Scientist: The target is a DUF1579 domain-containing protein from Gammaproteobacteria.
Target sequence: MSTTPASADDPKTPPTRPVPCSAAEHRQFDFWLGEWQVFDPAGKSVGQSRIESVLNGCVLAEHWTSGGNPPGAGDGKSFNLYNAQTGQWEQFWVDAQGTRLVLNGNFAAGSMVLSGQQPKPDAKTGIAQRERITWTPNADGSVRQLWESSVDDGKTWTIAFDGQYRRKAKP
Starting binder sequence: MANLSPEEKEKIRKLERVMKRLKDEGVLAGSIGQINRLAIQARAGIISYEELKRKLMAYAGLTEEEVEKLIAE

Predicted complex (target, then binder):
Amino acid sequence: MSTTPASADDPKTPPTRPVPCSAAEHRQFDFWLGEWQVFDPAGKSVGQSRIESVLNGCVLAEHWTSGGNPPGAGDGKSFNLYNAQTGQWEQFWVDAQGTRLVLNGNFAAGSMVLSGQQPKPDAKTGIAQRERITWTPNADGSVRQLWESSVDDGKTWTIAFDGQYRRKAKP
Amino acid sequence: MANLSPEEKEKIRKLERVMKRLKDEGVLAGSIGQINRLAIQARAGIISYEELKRKLMAYAGLTEEEVEKLIAE
Repeated sequence: MSTTPASADDPKTPPTRPVPCSAAEHRQFDFWLGEWQVFDPAGKSVGQSRIESVLNGCVLAEHWTSGGNPPGAGDGKSFNLYNAQTGQWEQFWVDAQGTRLVLNGNFAAGSMVLSGQQPKPDAKTGIAQRERITWTPNADGSVRQLWESSVDDGKTWTIAFDGQYRRKAKP
Repeated sequence: MANLSPEEKEKIRKLERVMKRLKDEGVLAGSIGQINRLAIQARAGIISYEELKRKLMAYAGLTEEEVEKLIAE
């Protein structure tokens, strides 16, 4: 007659399942999570953003609300994820004017740098159009978002937007 | 401004002055990034003046008549 052994290793310990999106790379954009008031370089408020962790921490969801008139015309949303299959971060942005931006890249040297080549708007010119956005977390908890655009395939870059994210006070 | 007539270049410059006024007045606010991106494309000849104007109208909530009045000032 065999008795059932009892130990720290007995079968009552549940099997360990992989935790989705647990590798350190999935946390590289967490500095952007939160509720933000956003300012231009002159210190004027230009909008608000809510960045939340969704889908088991696999995705950051951005909800951008532009200031100004008319309400809603400048609003947009994005999903952001670390794609472990490619080793890159990806962003899919859409907005209230039907704009779509698809970006990918990595966190390096203290900043998240995402870029993408957009579809050519005029096949006759053959001009490659690129966007590049850099998020830099600052020691005071603020985040700088620098958006640059190139119409010469990355040879030169012009600033489209330079924004300072400041955390909203919690109610 | 590649591949643009002098007349089209001047139209874009005038529209960019309107864009700056609207930015300074807070109308464009956070839409300024998208409008600046489109202005960059228009100066490069990738999109037309008319396309830039239509987008400005949408982001600023202005009619064509209102934009044309601002351009004329």
Every structure and every verdict on binding here is computed from a modelled interface, not measured.

Scientist: The first variant combines D24→Y + G30→F + G33→I. In the starting binder, the backbone of D24 hydrogen-bonds to the target's K44. The backbone of G30 pairs with the target's V46 and also bonds to S66. G33 only grazes the target's W147, A160 and F161. How does the variant fare?

Colleague: Predicted binding is sharply reduced, and the model finds no placement it can trust, so there are no new contacts to read. Three residues change at once, so the blame can't be assigned. One plausible factor is bulk: two glycines lying against the target become large side chains. The starting sequence remains the parent sequence.

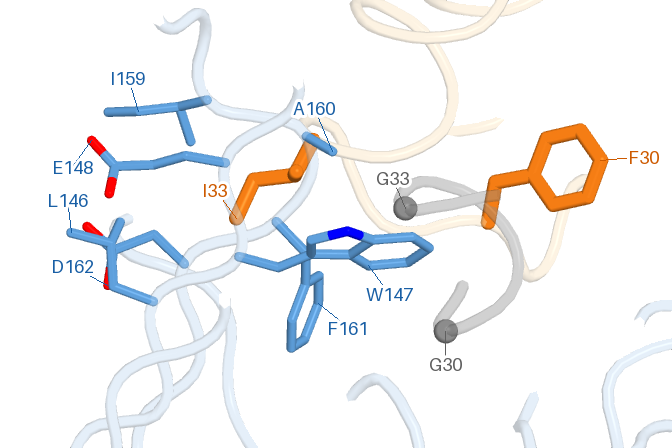
G30→F and G33→I laid onto the earlier pose, with the old side chains gray, the new ones orange and target residues including W147, A160 and F161 blue. The close-ups each come from a single predicted structure, whose polar contacts are dashed; the text goes by what most predictions agree on, which may be fewer bonds.

Scientist: Next is K23→Y, on helix 1. The lysine lies near the target's D40 and K44 but makes only slight contact with either.

Colleague: This variant is a better predicted binder. Y23 hydrogen-bonds to the target's D40 and packs against D40, K44 and V46, while its backbone bonds to K44. Y59 of the binder loses its packing on the target's G74. The likely gain is that tyrosine brings both an aromatic ring and a polar hydroxyl, without setting a second positive charge beside K44. Y23 joins the parent sequence.

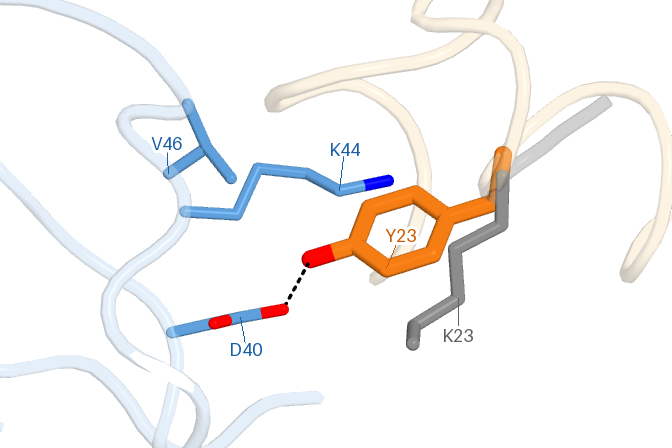
K23→Y beside the target's D40, K44 and V46.

Scientist: Now A29→L, at the start of helix 2. The alanine packs on the target's V46 and G67.

Colleague: Predicted binding is improved again. L29 keeps both contacts and reaches the target's G68 as well, and the backbone of G30 gains a bond to W64. There are small costs: Y23 loses its backbone bond to K44, and I40 no longer packs on V151. A larger nonpolar side chain probably covers more of this patch than alanine can. L29 is carried forward.

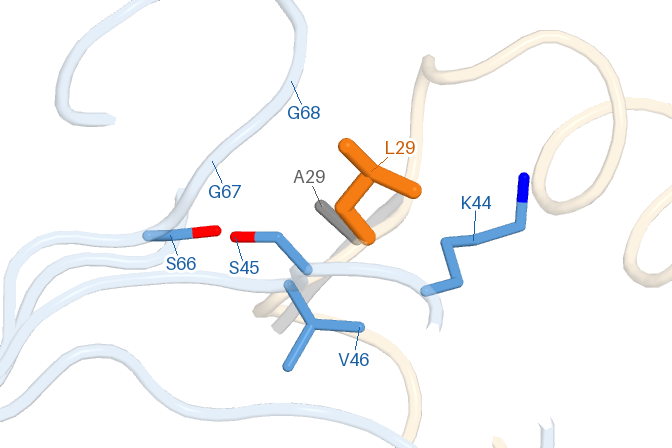
A29→L beside the target's V46, G67 and G68.

Scientist: Then D24→M + Q34→T + Q41→T. D24 barely meets the target's K44. Q34 packs on T99 and W147, and Q41 both packs on and hydrogen-bonds to Q129.

Colleague: This is a much poorer predicted binder, again without a reliable pose. Both glutamines become shorter, which may cost reach towards the target, but the three replacements can't be separated here. None is kept.

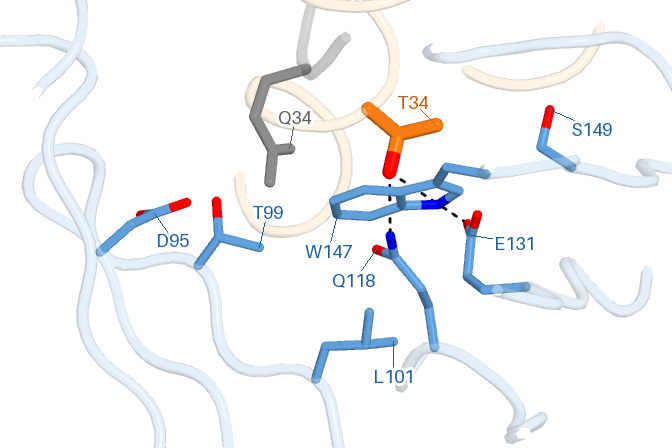
Q34→T beside target residues including T99 and W147.

Scientist: What about G26→Q + I35→M + L52→F? G26 sits in the loop before helix 2 and lightly touches the target's G68 and N69. I35 and L52 have no steady contact with the target.

Colleague: Predicted binding is improved. Q26 hydrogen-bonds to the target's K44 and pairs through its backbone with N69, and the backbone bond from Y23 to K44 returns. M35 and F52 still don't touch the target, so any help from them would have to be indirect. The new bond makes Q26 look like the source of the gain, but this variant alone can't show that. All three replacements enter the parent sequence.

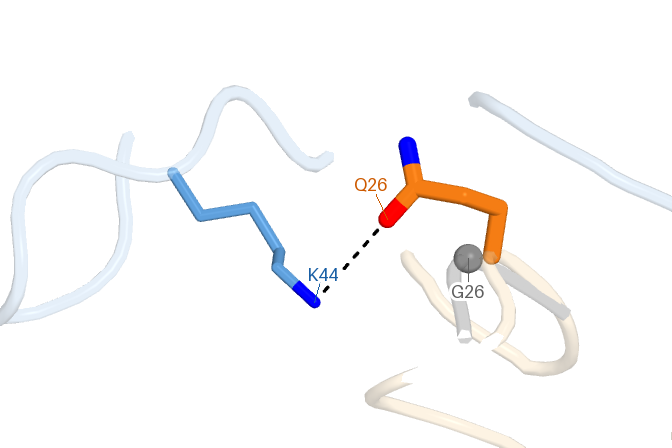
G26→Q beside the target's K44.

Scientist: G30→L is tried alone. The backbone of G30 pairs with the target's V46 and also bonds to W64 and S66.

Colleague: Predicted binding drops steeply, and no dependable pose emerges. With a single replacement, the loss belongs to this position. Glycine probably matters here because it has no side chain to crowd a backbone held so close to the target. G30 stays.

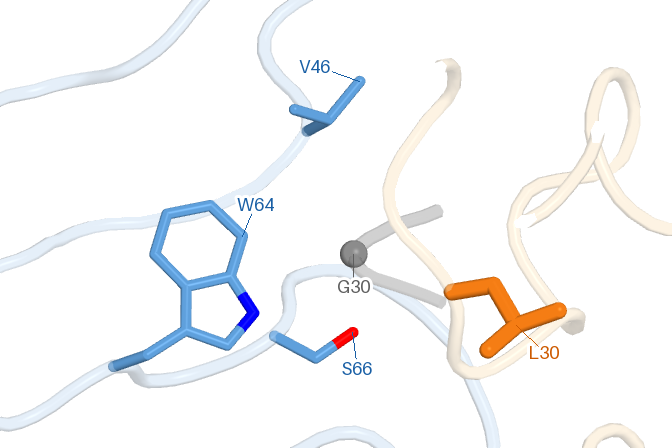
G30→L laid onto the earlier pose, beside the target's V46, W64 and S66.

Scientist: The next variant is Q41→N + I46→H + K55→T. Q41 packs on the target's Q129, I46 packs on Q129 and V151, and K55 just brushes Q97 and T99.

Colleague: It is a far poorer predicted binder. N41 only skims the target's Q129 and V151, and T55 has no steady contact. H46 still packs, now on T125, I127 and V151. R37 gains a salt bridge with the target's E131, while Y59 loses its packing on D95. Asparagine's shorter side chain may explain the weaker hold on Q129, but the contacts don't account for so large a drop or show which replacement drives it. The parent sequence is unchanged.

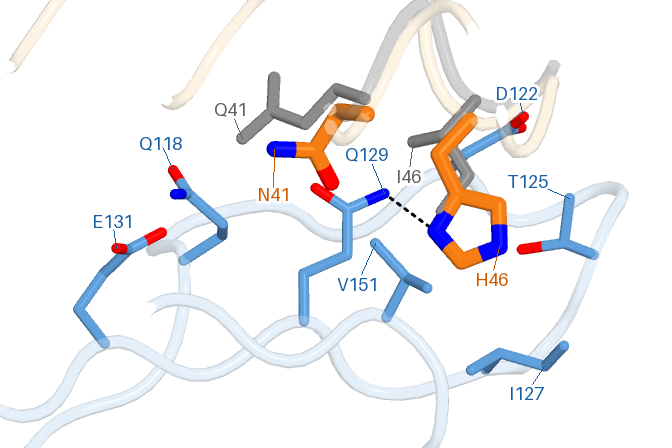
Q41→N and I46→H beside target residues including Q129, I127 and V151.

Scientist: Back to position 29, with L29→F. The leucine packs on the target's V46, G67 and G68.

Colleague: Predicted binding is reduced. F29 touches the same three residues, and Y59 regains G74. But the loop just before it loosens: Q26 and L28 lose their backbone pairing with the target's N69, and V27 no longer packs there. The larger ring may fit only by disturbing that loop. L29 is retained.

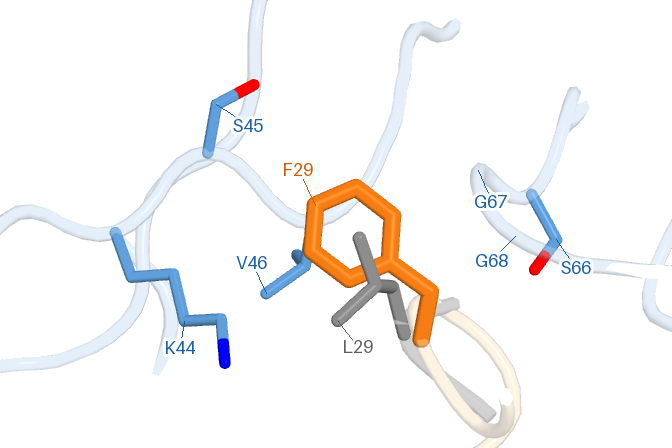
L29→F beside the target's V46, G67 and G68.

Scientist: And L29→Y, which starts from the same leucine contacts but adds a hydroxyl?

Colleague: Predicted binding is again reduced, and the contact changes match those of phenylalanine: V46, G67 and G68 are kept, G74 is regained by Y59, and the loop's contacts with N69 are lost. The hydroxyl finds no partner on the target, so it seems to offer nothing against the ring's bulk. Leucine stays.

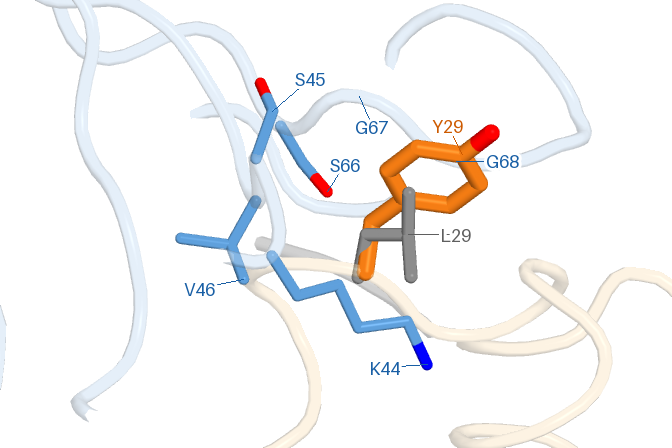
L29→Y beside the target's V46, G67 and G68.

Scientist: Q26→G puts the original glycine back, with M35 and F52 still in place. It removes a side chain bonded to the target's K44.

Colleague: Predicted binding is essentially unchanged. G26 still pairs through its backbone with the target's N69, though V27 loses its packing on that residue. The bond to K44 therefore seems to add little, perhaps because it lies at a polar, easily hydrated spot. It also suggests that the earlier gain owes more to M35, F52 or both, although the contacts don't show how. With no improvement, Q26 remains in the parent sequence.

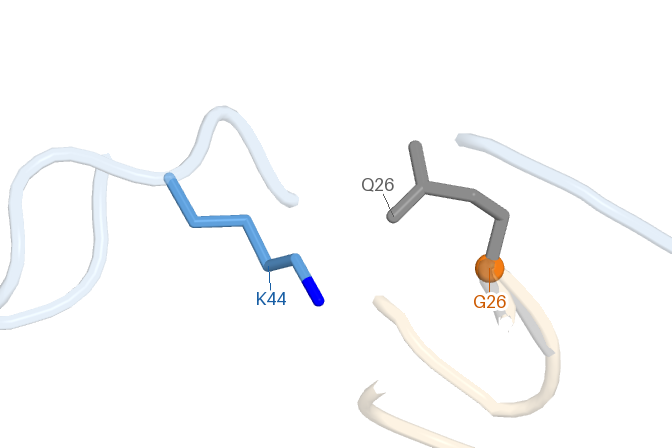
Q26→G beside the target's K44.

Scientist: Now Q41→V alone, replacing a glutamine that packs on the target's Q129.

Colleague: This is a much poorer predicted binder. The whole pose shifts: V41 packs on the target's A160 and F161 instead of Q129, and the loop from Q26 to L28 loses its contacts with N69. A nonpolar side chain is probably a poor match for the polar Q129. Q41 is kept.

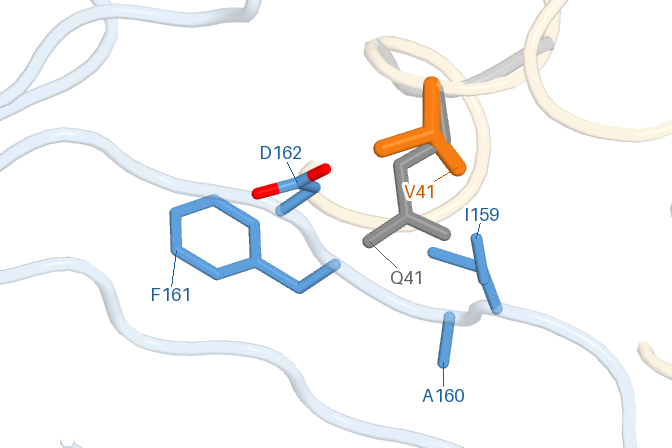
Q41→V with the old binder laid onto the new pose, beside the target's A160 and F161.

Scientist: G33→K comes next. The glycine barely meets the target's W147, A160 and F161, so there might be contacts to gain.

Colleague: There are, yet predicted binding is reduced. K33 packs on the target's W64, W147 and F161 and hydrogen-bonds to Q145. Y59 also picks up G74. Meanwhile the backbone pairing near the loop rearranges: V27 now pairs with N69 and G30 with S66, while Q26 and L28 let go of N69. The long side chain may win its contacts by pushing the binder out of its better fit. G33 stays.

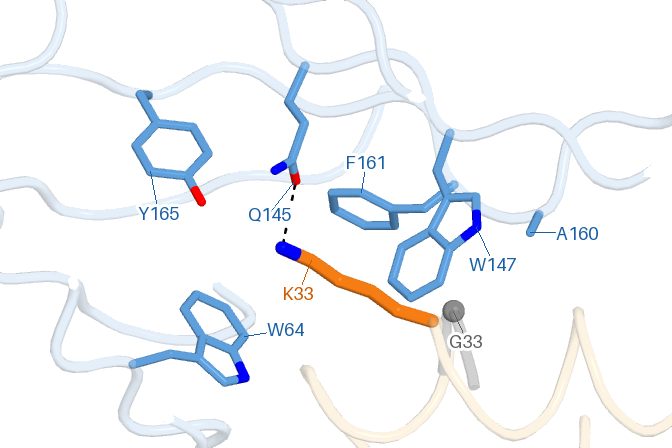
G33→K beside target residues including W64, Q145, W147 and F161.

Scientist: Then Y23→F + D24→Y + L29→Q. Y23 bonds to the target's D40 and packs on K44 and V46, D24 hardly touches K44, and L29 packs on V46, G67 and G68.

Colleague: Predicted binding falls drastically, with no pose to rely on. Phenylalanine lacks the hydroxyl that can bond to D40, and glutamine puts a polar group where leucine packs. Either could hurt, but the combination doesn't say which does. The parent sequence stands.

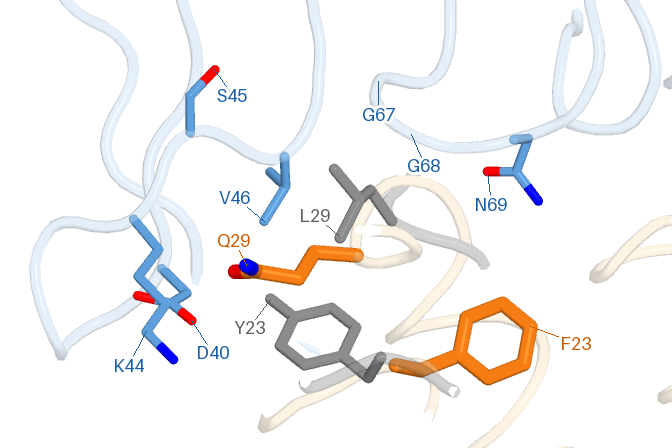
Y23→F and L29→Q beside target residues including D40, K44, V46 and G67.

Scientist: Q34→A trims a side chain that packs on the target's W147.

Colleague: Predicted binding is about the same. A34 scarcely reaches W147, and the loop loses some contact with N69. Against that, L29 packs on K44, I46 packs on P121, and R37 forms a salt bridge with E131. The glutamine's contact with W147 appears dispensable, perhaps because these gains offset its loss. Q34 is left in place.

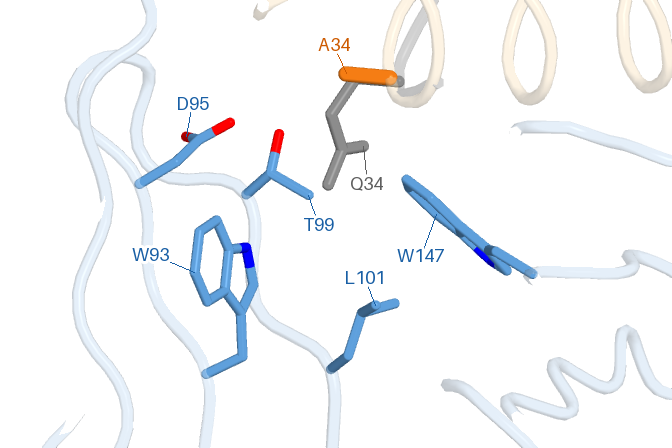
Q34→A beside target residues including W147 and T99.

Scientist: Would a nonpolar side chain do better at position 33? G33→L again replaces a glycine that only grazes W147, A160 and F161.

Colleague: No, predicted binding is reduced. L33 packs on the target's W147 and F161, and R37 gains its salt bridge with E131, but the pairing of the loop with N69 is reshuffled much as it is with lysine. Since a charged and a nonpolar side chain both lose out, size looks like the likelier problem. G33 is kept.

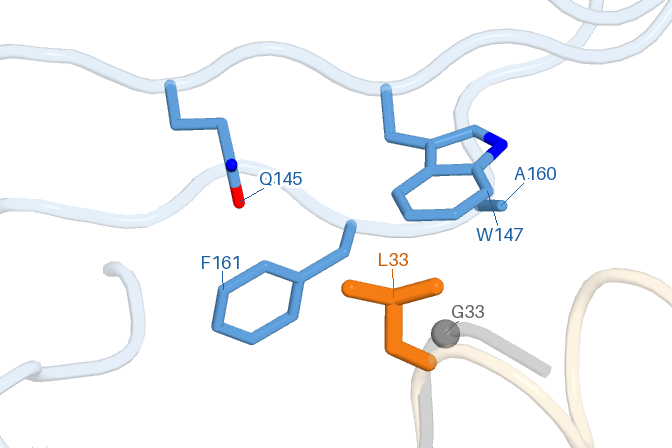
G33→L beside the target's W147, A160 and F161.

Scientist: And L29→V, a smaller nonpolar side chain in place of the leucine on V46, G67 and G68?

Colleague: It is a poorer predicted binder. V29 keeps V46 and G67 but loses G68. The backbones of V27 and G30 gain bonds to N69 and G67, while Y23 loses its backbone bond to K44 and Q26 its pairing with N69. Valine is probably too small to cover the patch fully. L29 holds its place.

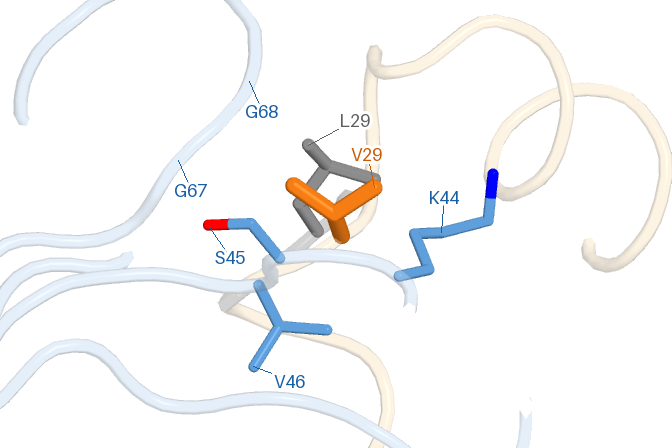
L29→V beside the target's V46, G67 and G68.

Scientist: So which sequence comes out on top?

Colleague: The parent sequence carrying K23→Y, G26→Q, A29→L, I35→M and L52→F. It is a far better predicted binder than the starting design.
Final sequence: MANLSPEEKEKIRKLERVMKRLYDEQVLLGSIGQMNRLAIQARAGIISYEEFKRKLMAYAGLTEEEVEKLIAE

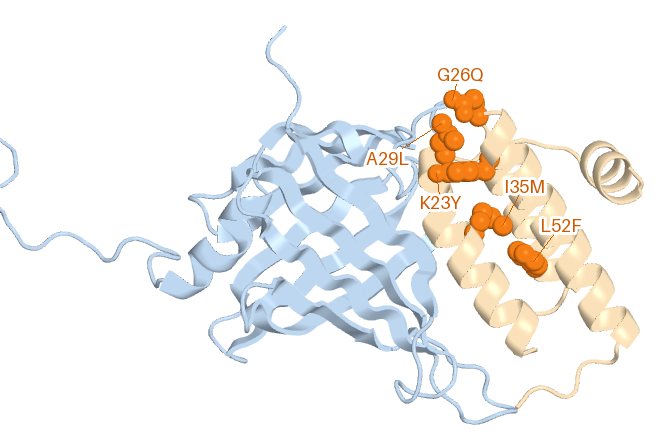
The whole final complex, target pale blue and binder pale orange, with the side chains that differ from the start as orange spheres.

Scientist: What does this target want from a binder?

Colleague: At position 23, the predictions favor tyrosine over lysine, beside the target's D40, K44 and V46. Phenylalanine there is tested only in a failed combination, so the hydroxyl's value remains a guess. At 29 they favor leucine: alanine and valine are smaller, phenylalanine and tyrosine bulkier, and all four do worse. Glutamine fails there too, but only alongside other changes.

Glycine is favored at 30, where the backbone lies against the target's V46, W64 and S66, and at 33, where added side chains gain contacts but lose predicted binding. Position 41 favors glutamine facing the target's Q129. Valine alone is much worse, and the shorter threonine and asparagine appear only in poor combinations.

Positions 26 and 34 are tolerant: glycine and alanine, respectively, do about as well as glutamine. M35 and F52 may help from outside the interface, but they are never tested apart from each other.

The rest of the interface is read from contacts alone. I32 packs on the target's F161, N36 bonds to the backbone of A160, R37 sits by E131 and W147, I40 and A44 meet T158 and V151, and Y59 bonds to D95 and T99. These look worth keeping, though no variant tests them. What the predictions advise against is bulk at the two glycines, a nonpolar side chain at 41, and counting new contacts as gains when they disturb the loop beside N69.